Biochemist: The target is pyridoxal phosphate homeostasis protein: MNLQNNKELVFQSVAQAAEQAQRLKDSVNIIAVTKYVDCETTQELVRTGIQHIGENRVDKFLDKYHALKDENLTWHLIGSLQRRKVKDVINYVDYFHALDSVKLAKEIDKRAEHVIKCFLQVNISKEESKHGFLIEELEVVLPELEKLENVQIVGLMTMAPFEASDEELNQIFEKAHQLQKELKKKQLNNMPFSELSMGMSRDYPEAIAHGSTYVRIGTAFFK

The starting minibinder is: MTKKEIILKQLKELMKLNEKFKNFLKKNFPEDYEDNKKRINEYKPAFEKWRAAVEATPGDVSDEEFEKFLLFREGFFDFIDYQLDDKELKAFLS

In silico complex, binder last:
Amino acid sequence: MNLQNNKELVFQSVAQAAEQAQRLKDSVNIIAVTKYVDCETTQELVRTGIQHIGENRVDKFLDKYHALKDENLTWHLIGSLQRRKVKDVINYVDYFHALDSVKLAKEIDKRAEHVIKCFLQVNISKEESKHGFLIEELEVVLPELEKLENVQIVGLMTMAPFEASDEELNQIFEKAHQLQKELKKKQLNNMPFSELSMGMSRDYPEAIAHGSTYVRIGTAFFK
Amino acid sequence: MTKKEIILKQLKELMKLNEKFKNFLKKNFPEDYEDNKKRINEYKPAFEKWRAAVEATPGDVSDEEFEKFLLFREGFFDFIDYQLDDKELKAFLS
């Protein structure tokens, strides 16, 4: 495992995808998803120049955070968050990517000691998982979220199905991009909708072609 | 074992695991259960859909279909793994 080489290849590939989409090569933030590796391996990767760390579970996030807090990182919680665990983790999180219910948003708002940057998770595909808000739910949901003081909706998060064809990937990511632009135009209170969290190890070039600003890459760093 | 036989055996195990997970959450973390019951309940028909498709396939399943099943299975394991920390997972599996 050569973390320096893997990091360079990932960053080069993302920069090339951005350039092919006629975007600046540094316009995409790369979140290193570290859920498969321990704190020591994570620290080694960080020392190659990684700035964004993503974890899916509260316990693993906290272990990494406390071990690496002096490394001046941006901390992303990217997996589902149970309401009962919000109090334990939310004030260490820079970005939360899986905001998928009003109840969860209210718990975050209650427990946060400062504004938490959140991505609204949307379910654009008819994937069996059913995580995220349906597009038609947003008309009812967004007014409730607009009332919250400590929850800032910086953008949308979505995931394509594992089995999606190239055509399906492009359709899903384009719908996410169009939705993000529509919501940004509404100028809702505390909801800039300036960002898109979409694209993972298998589909980030397609996501970048459709305006992604954050990609969540795991396995390619640890080959 | 054939790839078809492997899938059918594992689907039985996954169905049992989903029921165990459902009951574990209802007992120990009822708020978590209420937040996730829709997804938990949707896994049962998803497993049945997989079983029906595999049983209807003439001969063995293709390597492509087998890989799709493995990805589906990993998605289910990830769902459980996202809900429970290490201590809770140990209790669930005991």

All structures and binding changes here are computed, and none is confirmed by measurement.

Say we engineer Phe29 to Glu and Gln83 to Leu into the binder. Gain, loss, or no real change in binding?

Structural biologist: Phe29 rests against target Arg84, and Gln83 hydrogen-bonds to target Gln82. The prediction is a large loss against the starting design, which remains our reference. The mutant cannot be placed reliably on the target, so there are no new contacts to interpret, and neither mutation can be blamed alone.

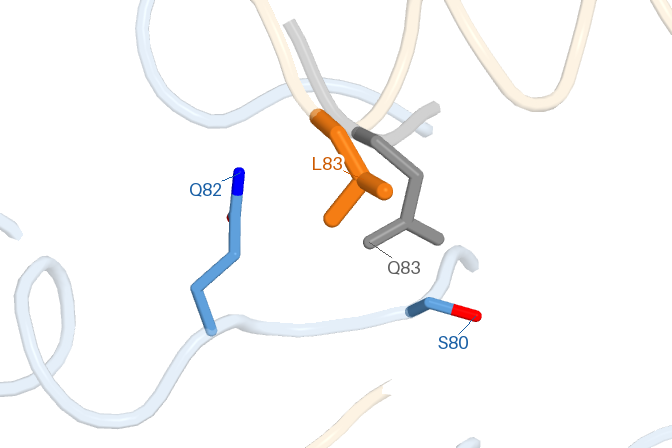
Gln83 to Leu near target Ser80 and Gln82, with the old side chain gray, the new one orange and target residues blue. In every panel, a dashed line is a polar contact in that particular model; the description keeps to bonds found in a majority of the models.

Biochemist: If Glu31 to Asp goes into the binder, is the complex more or less stable?

Structural biologist: Glu31 lies against target Arg83 and forms a salt bridge with it. The modelled complex is about equally stable. Asp keeps both contacts, suggesting that a shorter acid reaches well enough.

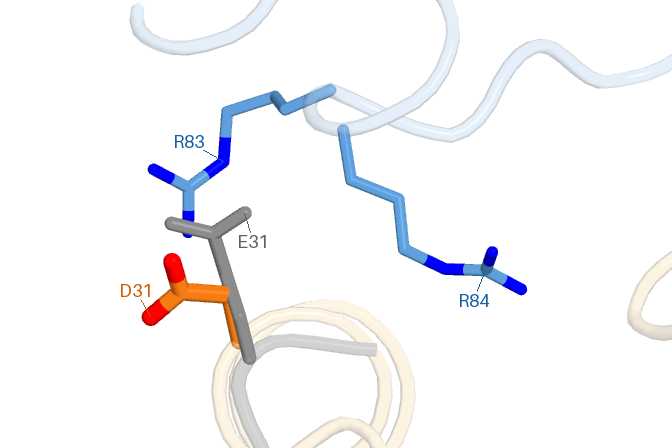
Glu31 to Asp, with target Arg83 and Arg84.

Biochemist: Is a mutant with Asp32 to Met and Gln83 to Ser expected to keep, gain or lose binding?

Structural biologist: Asp32 touches target Gln82 and salt-bridges target Arg84, while Gln83 hydrogen-bonds to that same Gln82. It is expected to lose binding by a wide margin. Met still touches both residues, and Ser keeps the hydrogen bond and adds a backbone bond to Arg84. However, the salt bridge disappears, as does binder Tyr82's backbone bond to target Gln82. Those losses may outweigh the additions, though the two mutations cannot be separated.

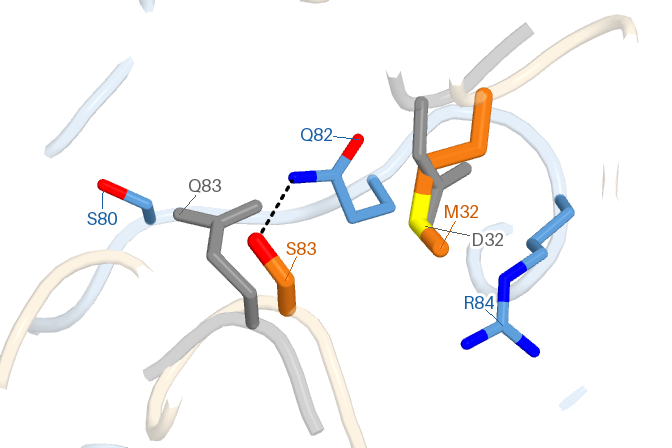
Gln83 to Ser and Asp32 to Met, with target Ser80, Gln82 and Arg84.

Biochemist: Would Asn36 to Glu strengthen the binder's grip?

Structural biologist: Asn36 only grazes target His131. No, predicted binding stays roughly where it is. Glu settles against His131 and hydrogen-bonds to it, but perhaps that merely repays the cost of drawing a charge out of water.

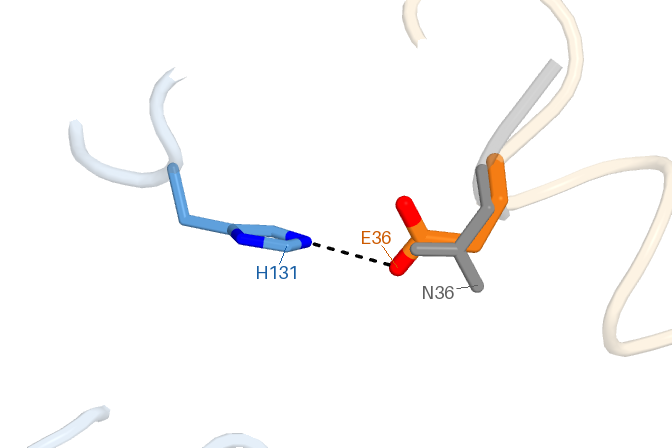
Asn36 to Glu beside target His131.

Biochemist: Does the Glu42 to Arg mutant lose or gain affinity relative to the reference?

Structural biologist: Glu42 leans on target Lys130. Neither gain nor loss is predicted. Arg turns to target Glu128, making a salt bridge and a hydrogen bond to its backbone, which looks like an even trade of partners.

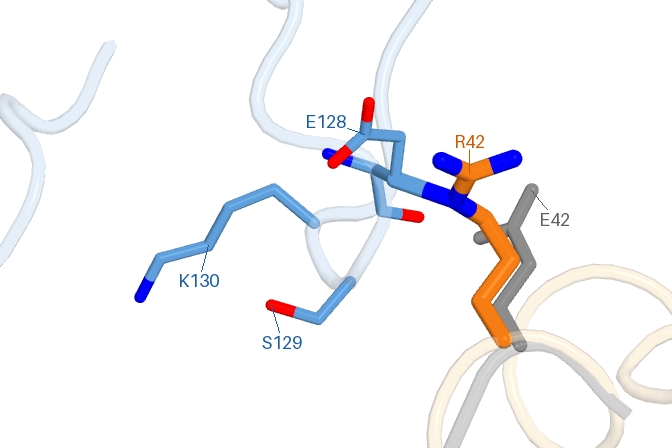
Glu42 to Arg, with target Glu128, Ser129 and Lys130.

Biochemist: Say we put Arg39 to Val into the binder. Gain, loss, or no real change?

Structural biologist: Arg39, in the binder's second helix, lies against a target loop, hydrogen-bonding to His131 and the backbone of Ser129. A predicted gain, so this mutant becomes the reference. Val touches both residues without those bonds, and binder Glu42 now meets Ser129. A compact, uncharged side chain may let the loop sit more comfortably against the helix.

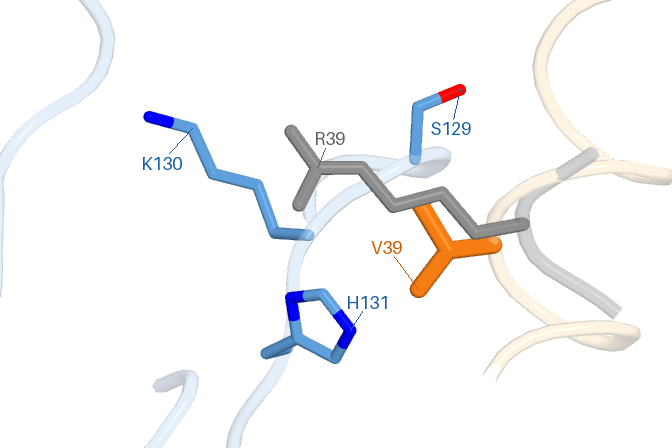
Arg39 to Val, with target Ser129, Lys130 and His131.

Biochemist: With Leu71 to Arg added, is the complex more or less stable?

Structural biologist: Leu71, in the binder's third helix, contacts target Phe162. About equally stable, by prediction. Arg keeps that contact and reaches target Arg202, where repulsion between like charges may cancel the extra packing.

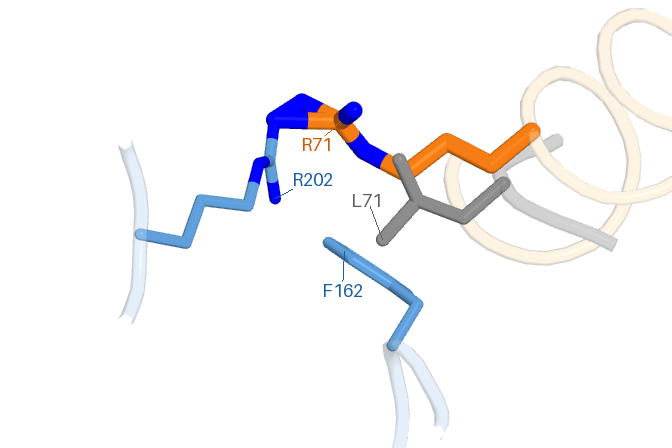
Leu71 to Arg, with target Phe162 and Arg202.

Biochemist: Should I expect Leu84 to Arg to keep, gain or lose binding?

Structural biologist: Leu84, in a binder loop, only brushes target Arg57 and Lys85. Expect it to lose binding, so Leu stays. The new Arg makes a backbone hydrogen bond to Arg57 but sits near the target's own Arg84. This basic patch probably disfavors another positive charge.

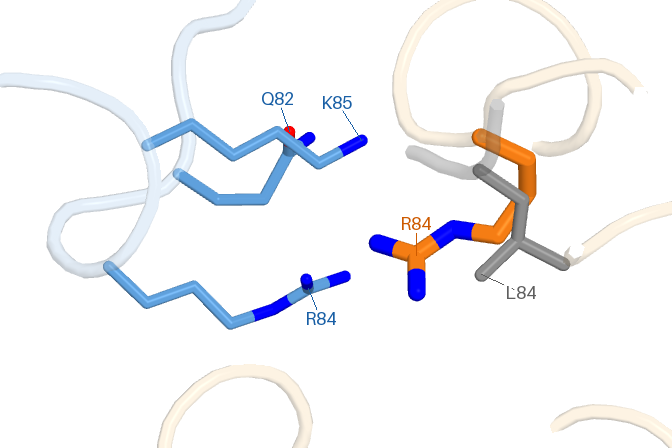
Binder Leu84 to Arg, with target Gln82, Arg84 and Lys85.

Biochemist: Would Glu42 to Gln together with Gly75 to Val tighten the grip?

Structural biologist: In this reference Glu42 hydrogen-bonds to target Ser129, and Gly75 hardly reaches target Phe162. No, computed binding is much the same. Gln gives up Ser129 to touch target Glu128, while Val meets Phe162. The effects could be small or could offset each other.

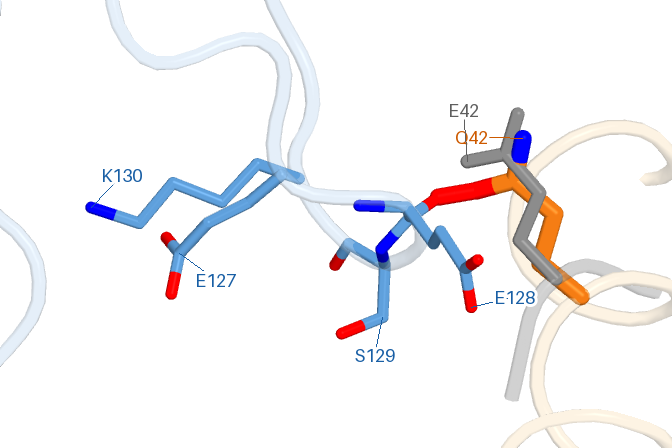
Glu42 to Gln, with target Glu127, Glu128, Ser129 and Lys130.

Biochemist: Does Gly75 to Met alone lose or gain affinity?

Structural biologist: Gly75 has just that glancing contact with target Phe162. Predicted affinity neither rises nor falls. Met finds no lasting partner on the target, which may be why its bulk adds nothing.

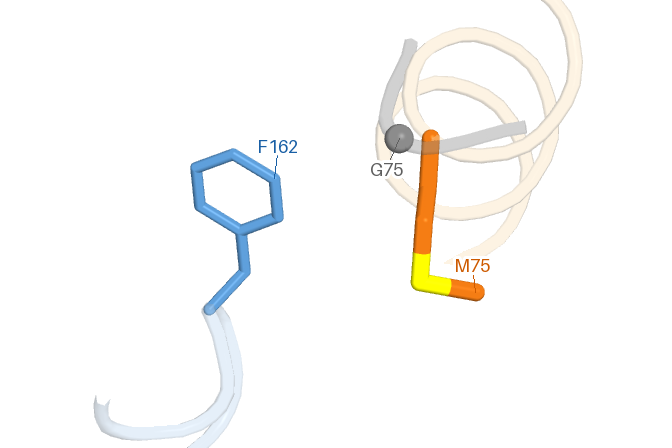
Gly75 to Met, with target Phe162.

Biochemist: Say we change binder Tyr82 to Asn. Gain, loss, or no real change?

Structural biologist: Tyr82, in the third helix, hydrogen-bonds to target Lys35 and Asn56, rests on Asn56, and has a backbone bond to target Gln82. A gain is predicted, and Asn82 joins Val39 in the reference. Only the backbone bond survives, so the contacts do not explain the improvement. Possibly the large ring is costly to fit into this polar spot.

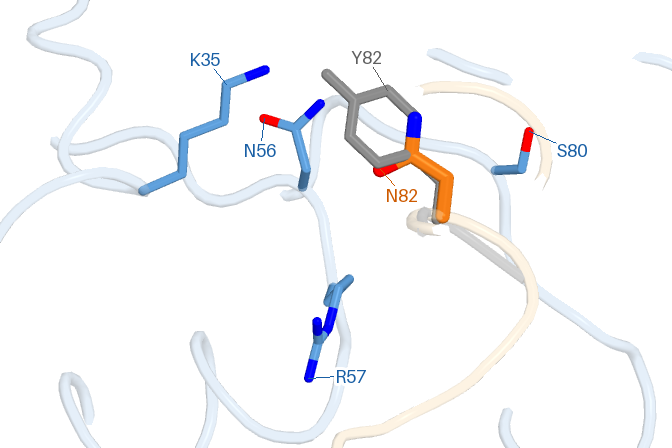
Tyr82 to Asn, with target Lys35, Asn56, Arg57 and Ser80.

Biochemist: If Glu42 to His and Tyr43 to Leu go in, is the complex more or less stable?

Structural biologist: Both original residues hydrogen-bond to target Ser129, and Tyr43 also presses against it. The complex is predicted to be about equally stable. Both replacements touch Ser129 without those bonds, and His bonds to target Glu128, perhaps making up the difference.

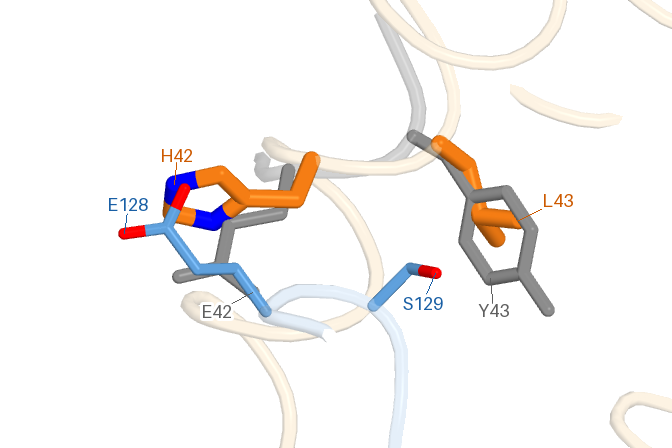
Glu42 to His and Tyr43 to Leu, with target Glu128 and Ser129.

Biochemist: Is Pro45 to Arg expected to keep, gain or lose binding?

Structural biologist: Pro45, in the second helix, has no persistent target contact. The mutant is expected to keep its binding. Arg forms a salt bridge with target Glu128, but binder Glu42 and Tyr43 lose backbone bonds to target Ser129, plausibly cancelling the benefit.

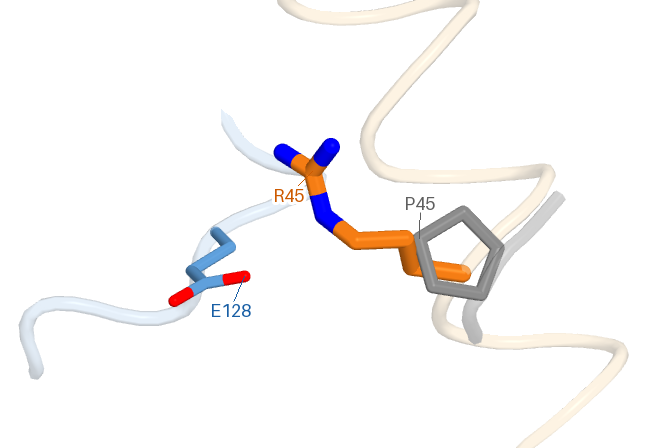
Pro45 to Arg beside target Glu128.

Biochemist: Would Lys68 to Arg strengthen the binder's hold?

Structural biologist: Lys68, in the third helix, lies against target Glu163. No, modelled binding stays about level. Arg adds a hydrogen bond to the Glu163 backbone, and binder Asp78 pairs with target Lys35. Binder Glu42 loses a bond to target Ser129, though, so contacts may simply be redistributed.

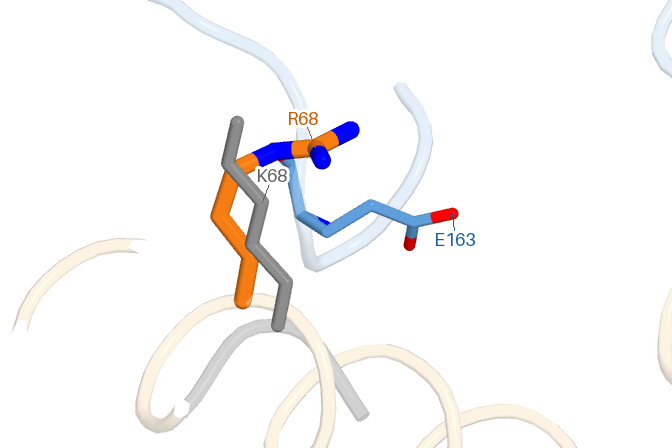
Lys68 to Arg beside target Glu163.

Biochemist: Does combining Tyr43 to Trp with Asp78 to Tyr lose or gain affinity?

Structural biologist: Tyr43 touches target Ser129 and has a backbone bond to it, while Asp78 skims target Phe162. The pair gains predicted affinity, and both enter the reference. Trp keeps only the packing on Ser129. Tyr78 hydrogen-bonds to target Asn56 and nestles against Met159 and Phe162, and binder Leu71, Phe72 and Glu74 gain contacts at target Phe162 or Glu163. A ring with a polar tip seems suited to that mixed surface, but neither mutation can take sole credit.

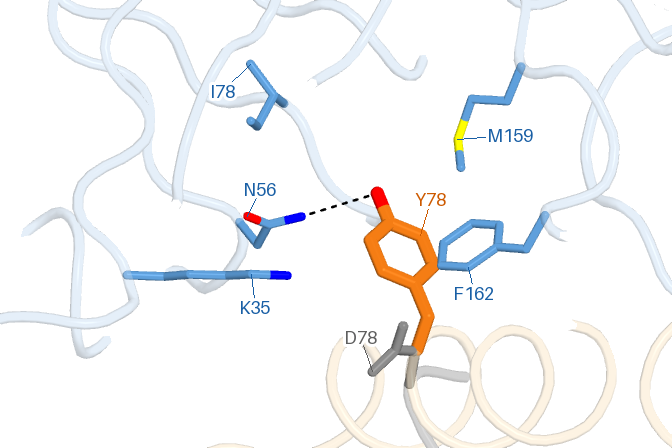
Asp78 to Tyr, with target Lys35, Asn56, Ile78, Met159 and Phe162.

Biochemist: Say we introduce Lys68 to Arg and Tyr78 to Lys. Gain, loss, or no real change?

Structural biologist: Lys68 touches target Glu163, and Tyr78 spans target Asn56, Met159 and Phe162. A predicted loss, so the reference stands. Arg68 again bonds to the Glu163 backbone. Lys78 keeps only Phe162 and brings its charge near target Lys35, while binder Phe72 and Glu74 lose contacts, including Glu74's salt bridge to target Arg202. Since Arg68 alone is neutral in the previous reference, Lys78 is the likelier cause.

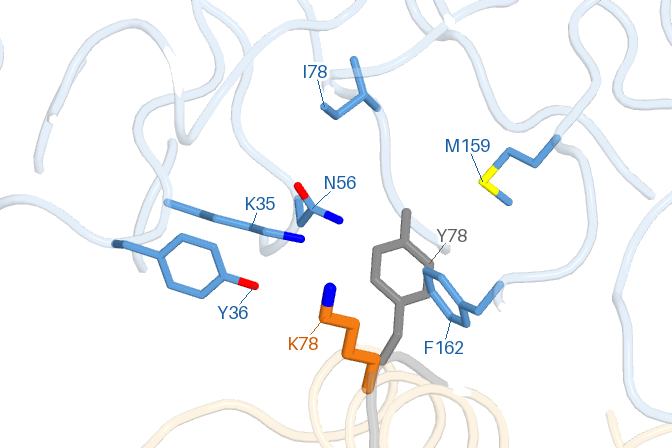
Tyr78 to Lys, with target Lys35, Tyr36, Asn56, Ile78, Met159 and Phe162.

Biochemist: Which design ranks best overall?

Structural biologist: The one carrying Arg39 to Val, Tyr43 to Trp, Asp78 to Tyr and Tyr82 to Asn, which is predicted to bind far better than the start: MTKKEIILKQLKELMKLNEKFKNFLKKNFPEDYEDNKKVINEWKPAFEKWRAAVEATPGDVSDEEFEKFLLFREGFFYFIDNQLDDKELKAFLS

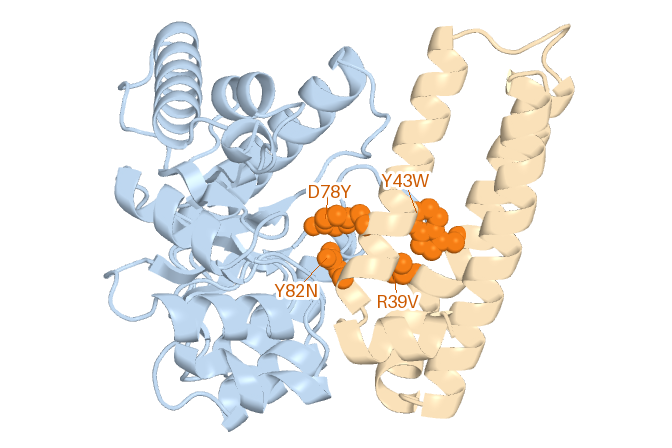
The final complex, with the target pale blue, the binder pale orange and side chains that differ from the start as orange spheres.

Biochemist: So what does this target want from a binder?

Structural biologist: The predictions favor acids facing its basic residues: binder Glu31 and Asp35 at target Arg83, Asp32 and Glu88 at target Arg84, and Asp81 and Asp86 at target Arg57. They favor a compact Val39 against the target loop from Ser129 to His131, and a small polar Asn82 over an aromatic ring. They also favor Tyr78 against target Met159 and Phe162, in company with Trp43 at target Ser129. Extra polar contacts from binder positions 36, 42, 45 and 68 bring no clear predicted benefit.

They argue against positive charge at binder position 84, and probably at 78. They also favor keeping binder Phe29, Asp32 and Gln83 around target Gln82 and Arg84, although that evidence comes only from paired mutations.